Q: What surface does the binder cover? The target is an AlpA family phage regulatory protein from Limnohabitans: MKTNHQSAPALTPPPLTMKLLRLHGVEEKTGLKKSAIYAAMANKDDPFPAPVRIGARAVAWRLADVEAWIAGRTEARPQGGGK

The starting binder is this nanobody: QVQLVESGGGSVQAGGSLRLSCAASGNTFEVWNMGWFRQAPGKEREGVAALSVLLDFPYYADSVKGRFTVSLDNAKNTVYLQMNSLKPEDTALYYCAAGLSGSLVGILEPSGYDYWGQGTQVTVSA

Computed backbone of the complex, before any changes:
């Protein structure tokens, strides 16, 4: 019995975790500016993914992690009760 | 191994300023975060301010926002905490800490840190 989340077999592209984005690429992908990205990384309930070190003073983000975070966004709706 | 040496503590009147320093040595290239914590007698150690070293981005506890500033001097491997508009409730033993985790979720939590200094006392009189 298949679940609704199981996809059909298909040509699988290389794992997206093999591609890294620098900050500008993350801004383009998410629509967030630097300070919003950095603040989101400290969010206790829904943290933006941590980067990896790619040099002595350089970091990057795994594309797959960024895309998973994007996919986890919920639609913005007004909510009763202040939540 | 990372070694941390704090300095700059002391006594000051309410409204005054102090600057704490934390000199880091050893395998400092592995450090992701530097944090300042404080502990008053009978209280738990709490996060005050922290810096993501590689992002050069500060984080502050609500109780100190606008009064305290954390900064880094890369050439000296030294992190500073500038404390302005000091209040008696800021009285505590202040610790510098270094974290090797790239996660920022615990950046103001003691559990997010791997190395600790011995602390420097700050006393603010009314």
């Amino acid at each position: 019995m298949k679940t609704n989340h199981q996809s059909a077999p298909a040509l699988t592209p290389p794992p997206l975790t093999m591609k890294l984005l620098r900050l500008h690429g993350v801004e383009e992908k998410t629509g967030l500016k630097k300070s919003a990205i950095y603040a989101a990384m400290a969010n206790k309930d829904d943290p933006f993914p941590a980067p990896v070190r790619i040099g002595a003073r350089a970091v990057a983000w795994r594309l797959a992690d960024v895309e998973a975070w994007i996919a986890g966004r919920t639609e913005a709706r007004p909510q009763g009760g202040g939540k | 191994q990372v070694q941390l040496v704090e300095s700059g503590g002391g006594s000051v009147q309410a409204g005054g300023s102090l600057r704490l320093s934390c000199a880091a040595s050893g395998n400092t290239f592995e450090v992701w975060n530097m944090g300042w914590f404080r502990q008053a007698p009978g209280k738990e150690r709490e996060g005050v301010a922290a810096l993501s070293v590689l992002l050069d981005f500060p984080y502050y506890a609500d109780s100190v926002k606008g009064r305290f500033t954390v900064s880094l001097d890369n050439a000296k491997n030294t992190v500073y905490l500038q404390m302005n508009s000091l209040k008696p409730e800021d009285t505590a033993l202040y610790y510098c800490a270094a974290g090797l985790s790239g996660s920022l979720v615990g950046i103001l939590e003691p559990s997010g840190y791997d190395y600790w200094g011995q602390g420097t006392q700050v006393t603010v009189s009314a």

A: It covers a helical stretch including target S35, Y38, M41 and A42, loop residues such as K44, P47 and P51, and strand residues V52, R53, V59 nearby. Numbering is sequential along each chain, not by antibody convention. The structures are modelled, so every effect on binding is a prediction. Each mutant is compared with the reference, the best design so far.

Q: Binder L104, in CDR3, rests on target M41 and A42. If the reference acquires L104A, which way does binding move?

A: Upward, by prediction, so this mutant becomes the reference. Alanine keeps both contacts, suggesting that a methyl group suffices and leucine crowds the spot.

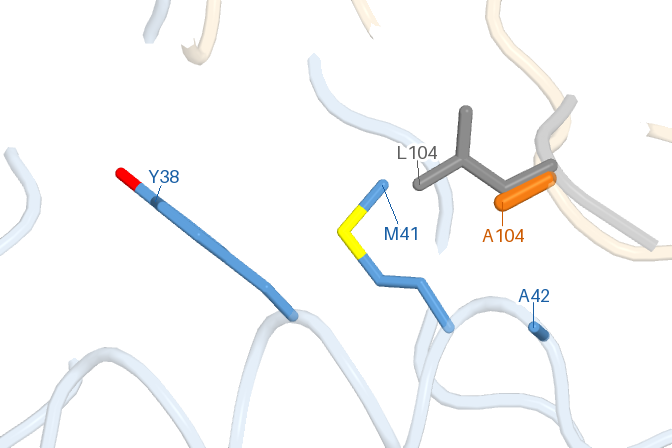
L104A beside target Y38, M41 and A42, with the old side chain gray, the new one orange and target residues blue. Throughout, dashed lines are the polar contacts of just the one model drawn; a bond that most other predictions lack is treated as absent in the text.

Q: Binder F29, in CDR1, touches target R53 and A56 and hydrogen-bonds to R53 through its backbone. Should F29V go into affinity maturation?

A: No; it is predicted to undermine binding. Valine holds no steady contact, even through the backbone. Branching so near the main chain may disturb the loop.

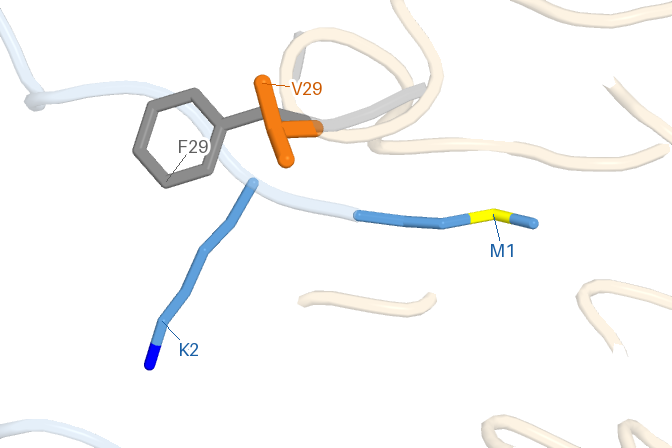
F29V with target M1 and K2, the old binder overlaid on the new pose.

Q: In CDR2, binder V53 has no steady contact, while L55 lies against target Y38, M41 and W61. Would V53R with L55V strengthen the grip?

A: No, the predicted grip weakens. The arginine finds no partner, and valine reaches only Y38. Binder L54 gains target P51, but F29 loses its contacts. Shortening L55 may underfill a hydrophobic patch, though either substitution could be responsible.

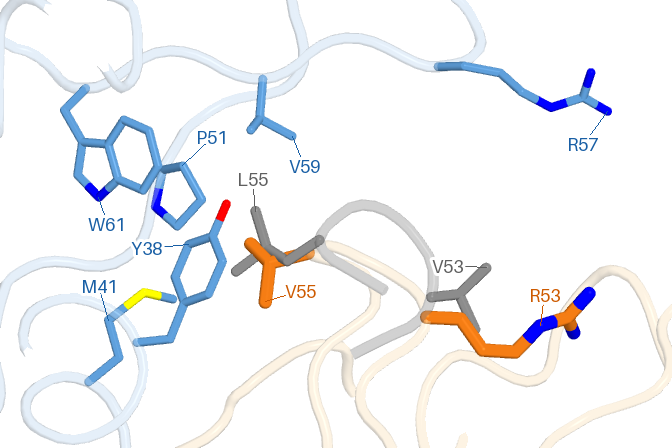
V53R and L55V with target Y38, M41, P51, R57, V59 and W61.

Q: Also in CDR2, binder F57 meets target S35 and Y38, while binder Y59 touches Y38 and A42 and hydrogen-bonds to the Y38 backbone. Does F57Q with Y59H favour or disfavour binding?

A: It strongly disfavours predicted binding, and no reliable pose emerges. Two broad rings probably cover this helix better than smaller, more polar groups.

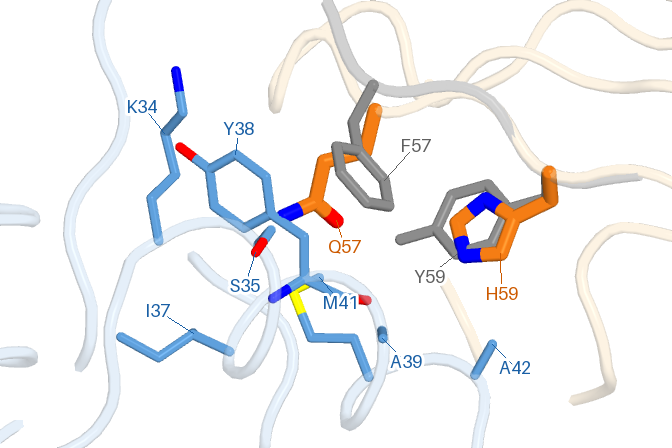
F57Q and Y59H overlaid on the reference pose, near target S35, Y38 and A42.

Q: Binder F29 sits by target R53 and A56, and F57 by S35 and Y38. How do F29L and F57L together affect the thermodynamic favourability of binding?

A: It drops sharply in the prediction, leaving the binder's placement uncertain. Hydrophobicity alone seems insufficient at one or both sites.

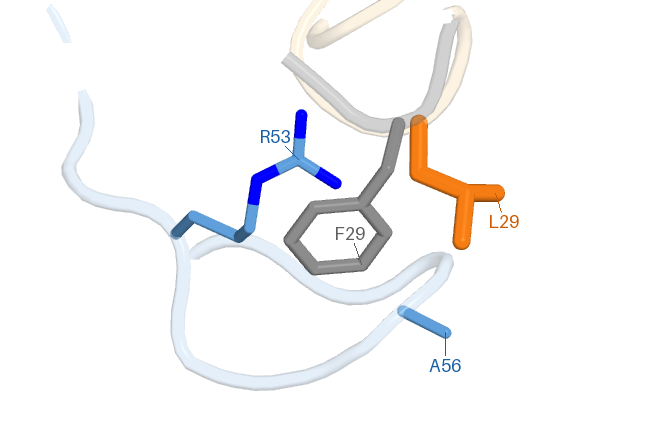
F29L overlaid on the reference pose, beside target R53 and A56.

Q: Binder V31, in CDR1, only grazes target R53. Where would V31K take binding?

A: Far downward, most likely. The pose shifts, lysine finds no steady partner, and F29 loses its hold. New contacts with target P51 and M41 evidently don't compensate. Repulsion between lysine and target R53 is a plausible cause.

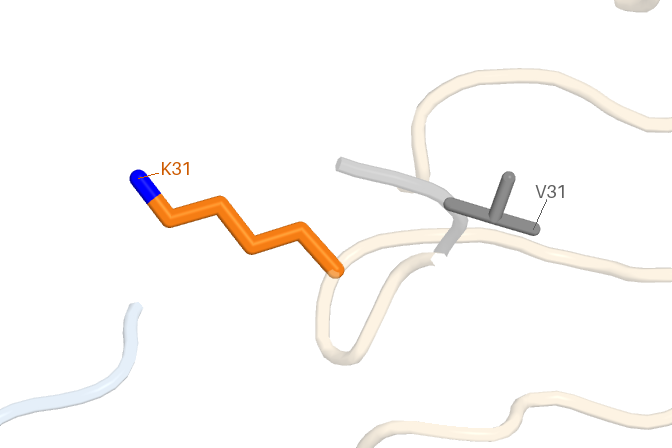
V31K, with the old binder overlaid on the new pose.

Q: Binder V53 lacks a steady partner, and L55 touches target Y38, M41 and W61. Do V53I and L55V belong in affinity maturation?

A: No; they are predicted to undermine binding badly. Isoleucine gains nothing, valine again keeps only Y38, and binder V105 loses target K44. Both L55V mutants fare poorly, which points toward leucine's reach without isolating it.

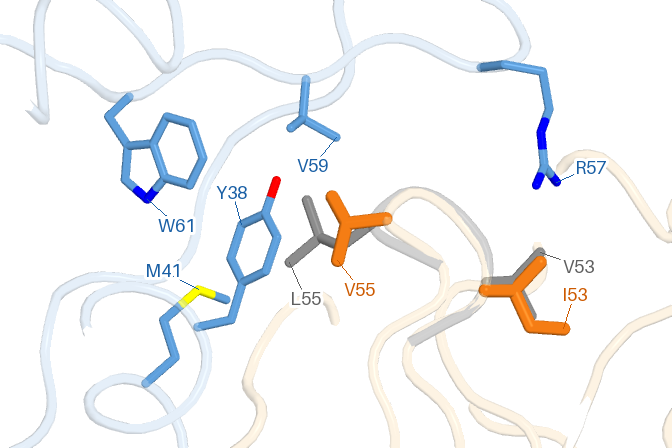
V53I and L55V with target Y38, M41, R57, V59 and W61.

Q: Binder F57 lies on target S35 and Y38, and A104 on M41 and A42. Would F57Q plus A104G tighten the hold?

A: No, the predicted hold is much weaker, with no dependable pose. Losing the ring is a recurring suspect, but glycine also removes a contacting methyl and may loosen CDR3.

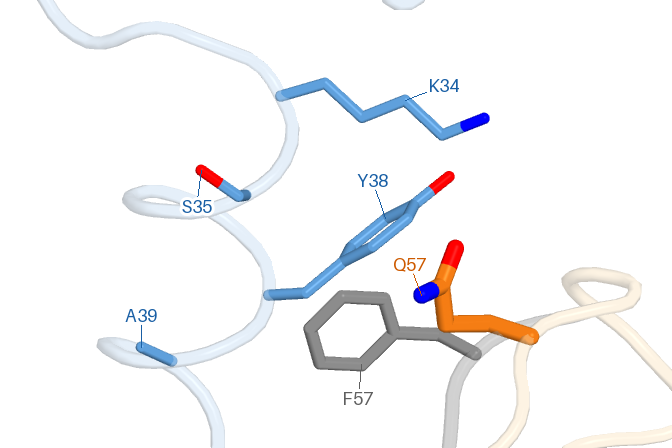
F57Q near target K34, S35, Y38 and A39.

Q: Binder E30, in CDR1, brushes target R53, while L54, in CDR2, leans on target R53 and V59. Comment on E30Q with L54G.

A: The pair heavily disfavours modelled binding. Glutamine still brushes R53, but glycine scarcely reaches V59. Binder V31 gains a backbone hydrogen bond to R53, while F29 loses its packing. An emptied space beside the strand, a lost negative charge, or both could explain it.

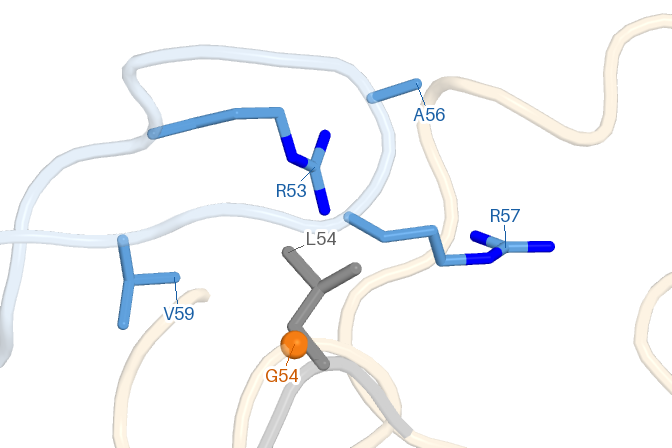
L54G near target R53, A56, R57 and V59.

Q: Binder L55 contacts target Y38, M41 and W61, while Y59 contacts Y38 and A42 and bonds to the Y38 backbone. What do L55N and Y59T do to the favourability of binding?

A: It falls steeply in the prediction, and the pose is unresolved. Asparagine presumably suits the greasy patch poorly, and threonine is probably too short to make tyrosine's hydrogen bond.

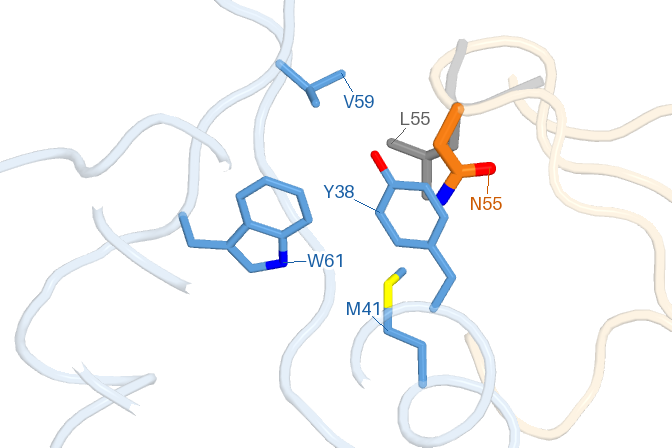
L55N overlaid on the reference pose, among target Y38, M41, V59 and W61.

Q: Binder F29 has its backbone bond to target R53 and its packing against R53 and A56. Suppose the reference acquires F29S: which way does binding go?

A: Probably nowhere; it stays about flat. Serine keeps the hydrogen bond without the packing, and binder L55 loses target W61. Since valine loses that bond and does worse, the backbone seems to matter more here than the ring.

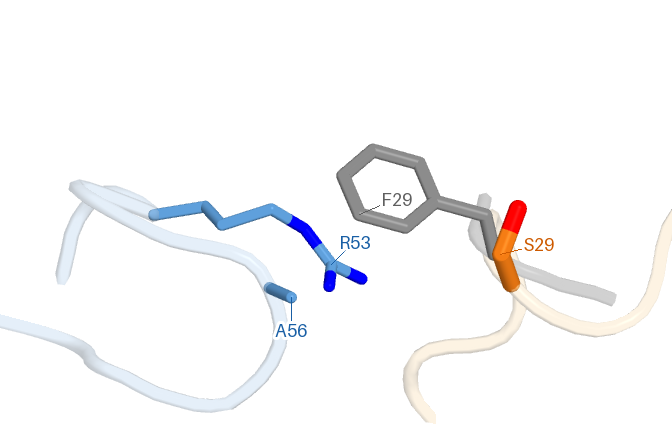
F29S beside target R53 and A56.

Q: Binder L55 and F57 both touch target Y38, with L55 also on M41 and W61 and F57 on S35. Should L55Q and F57S enter affinity maturation?

A: No; predicted binding suffers greatly, and no pose is convincing. Two polar side chains probably cannot replace the nonpolar cover around Y38.

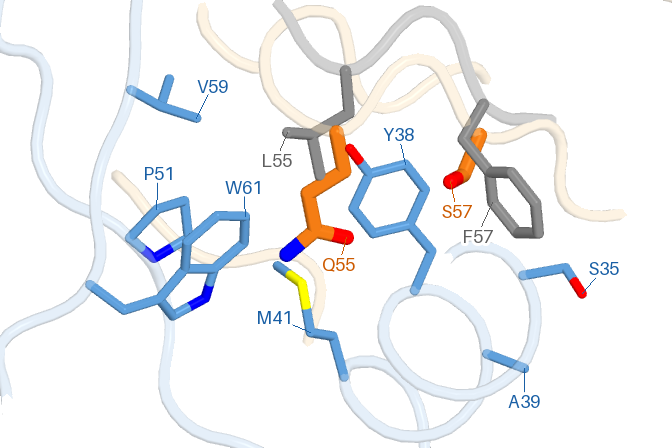
L55Q and F57S overlaid on the reference pose, near target S35, Y38, M41 and W61.

Q: Binder F29 and L54 share target R53, with F29 also touching A56 and L54 touching V59. Would F29S with L54D strengthen the grip?

A: No, predicted binding stays roughly where it was. Aspartate forms a salt bridge with target R53 and still touches V59. Serine keeps the backbone bond, binder V31 adds another, and L55 loses target W61. F29S alone is also neutral, so the charge pair seems an even trade for leucine's packing.

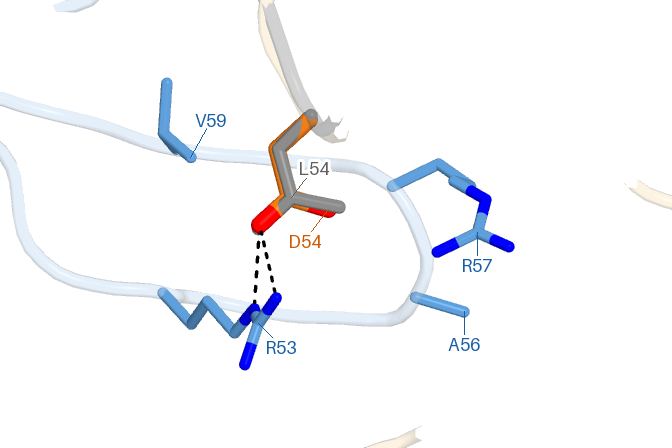
L54D near target R53, A56, R57 and V59.

Q: Binder F29 holds target R53 and touches A56, while V31 just skims R53. Does F29W with V31Q favour binding?

A: It strongly disfavours it, by prediction. Neither new residue keeps a steady contact, and the pose moves. Binder W32, in CDR1, loses target P51, V52 and R53, while L54 picks up the first two and L55 gains P51. The loop may not accommodate the added bulk.

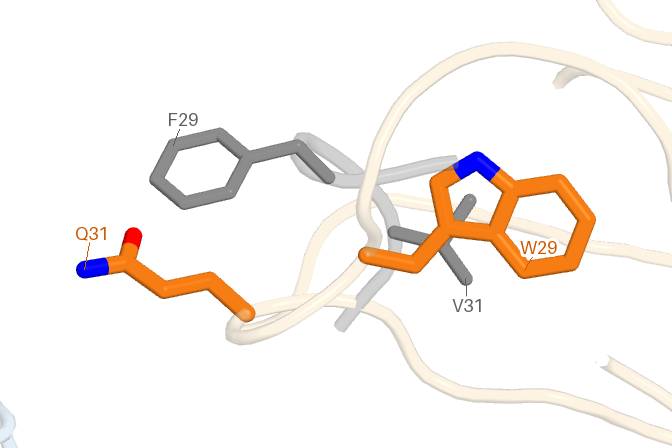
F29W and V31Q, with the old binder overlaid on the new pose.

Q: Binder L54 rests on target R53 and V59, and A104 on M41 and A42. How is the favourability of binding affected by L54G with A104L?

A: It is predicted to fall a long way. Leucine keeps the same partners, and glycine hardly reaches V59. Binder V31 bonds to target R53, but F29 stops packing there and F57 loses S35. This undoes the earlier gain at 104, and the missing side chain at 54 probably costs more besides.

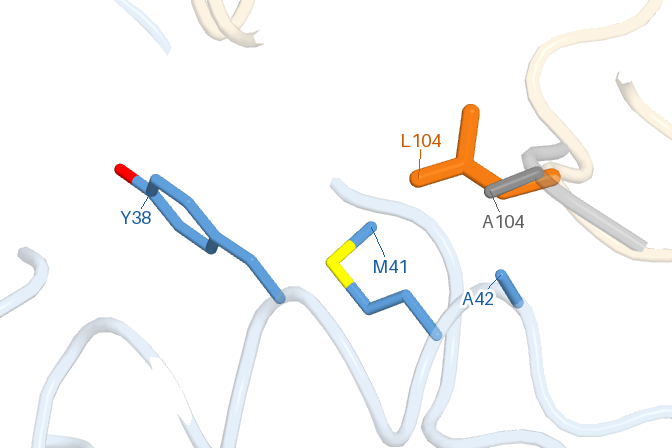
A104L beside target Y38, M41 and A42.

Q: Binder V105, in CDR3, sits against target K44 and P47. Which direction would V105L move binding?

A: Downward, most likely. Leucine keeps both partners, while binder L55 loses target W61. That loss also occurs in neutral mutants, so the contacts don't explain the decline.

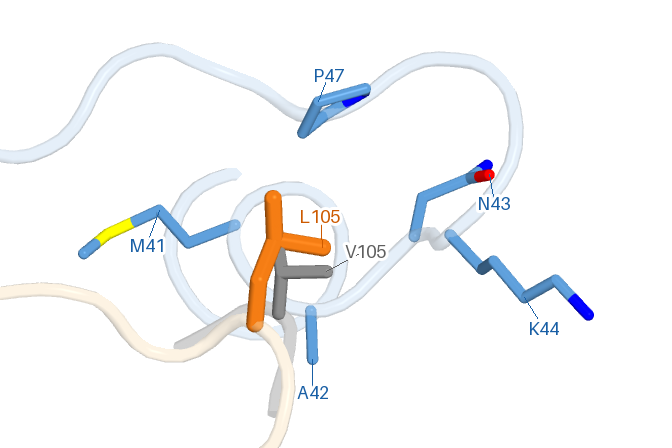
V105L near target M41, A42, N43, K44 and P47.

Q: Neither binder T28, in CDR1, nor S52, in CDR2, has a steady target contact. Should T28I with S52A go into affinity maturation?

A: Yes; the pair is predicted to boost binding and joins the reference. Neither new residue makes steady contact, and F29's packing and L55's contact with target W61 disappear. The contacts offer no explanation; an effect on loop shape is conceivable.

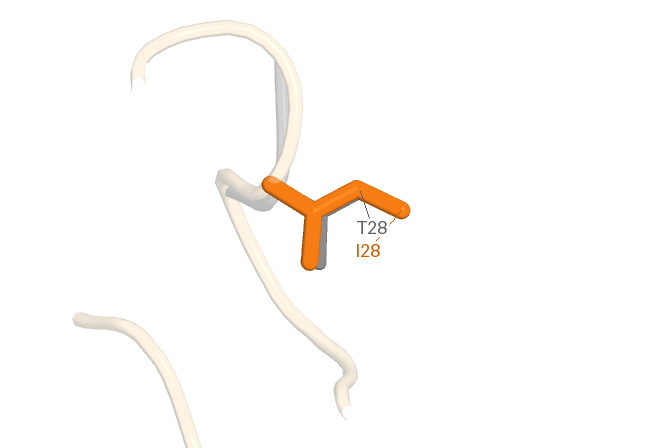
T28I, with no target residue close enough to draw.

Q: Binder E30 lightly touches target R53, and G102, in CDR3, lightly touches M41, A50 and P51. Would E30D with G102A strengthen the grip?

A: Yes, the predicted grip strengthens, and both are kept. Aspartate has no steady contact, alanine retains glycine's light ones, and binder F29 packs against target R53 again. Alanine may stiffen CDR3, but the credit cannot be divided.

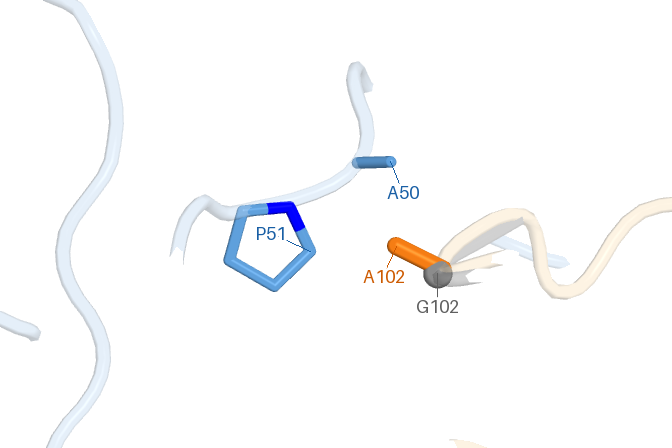
G102A beside target A50 and P51.

Q: Which design comes out best?

A: That last mutant, carrying T28I, E30D, S52A, G102A and L104A. It has a confidently modelled interface and is predicted to bind far better than the start: QVQLVESGGGSVQAGGSLRLSCAASGNIFDVWNMGWFRQAPGKEREGVAALAVLLDFPYYADSVKGRFTVSLDNAKNTVYLQMNSLKPEDTALYYCAAGLSASAVGILEPSGYDYWGQGTQVTVSA

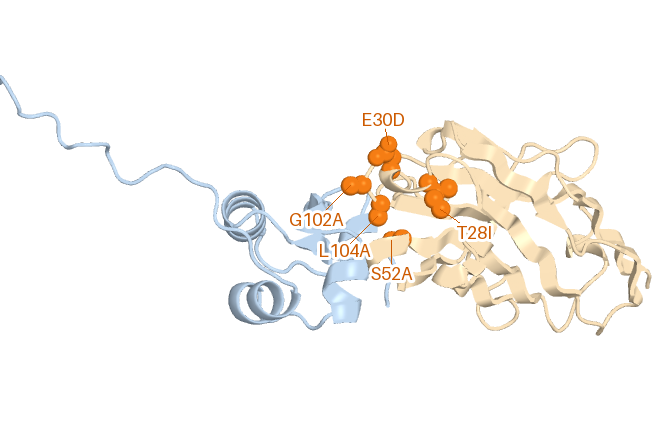
The final complex, with the target pale blue, the binder pale orange and the changed side chains as orange spheres.

Q: What does this target want from a binder?

A: The predictions favour hydrophobic and aromatic cover around target Y38 and M41: binder L55, F57 and Y59, the last also bonding to the Y38 backbone. These are only ever changed in pairs of substitutions, so their individual worth is uncertain. Binder W32, never substituted, spans target P51, V52, R53 and V59.

Near target R53, they favour keeping the backbone bond from binder position 29, with phenylalanine or serine, and a side chain at 54, either leucine or, alongside F29S, aspartate. In CDR3 they favour compact nonpolar residues, alanine at 104 and valine at 105.

They argue against leucine at those two CDR3 sites, valine at 29 and lysine at 31, and against combinations that put glycine at 54 or smaller or more polar side chains around target Y38.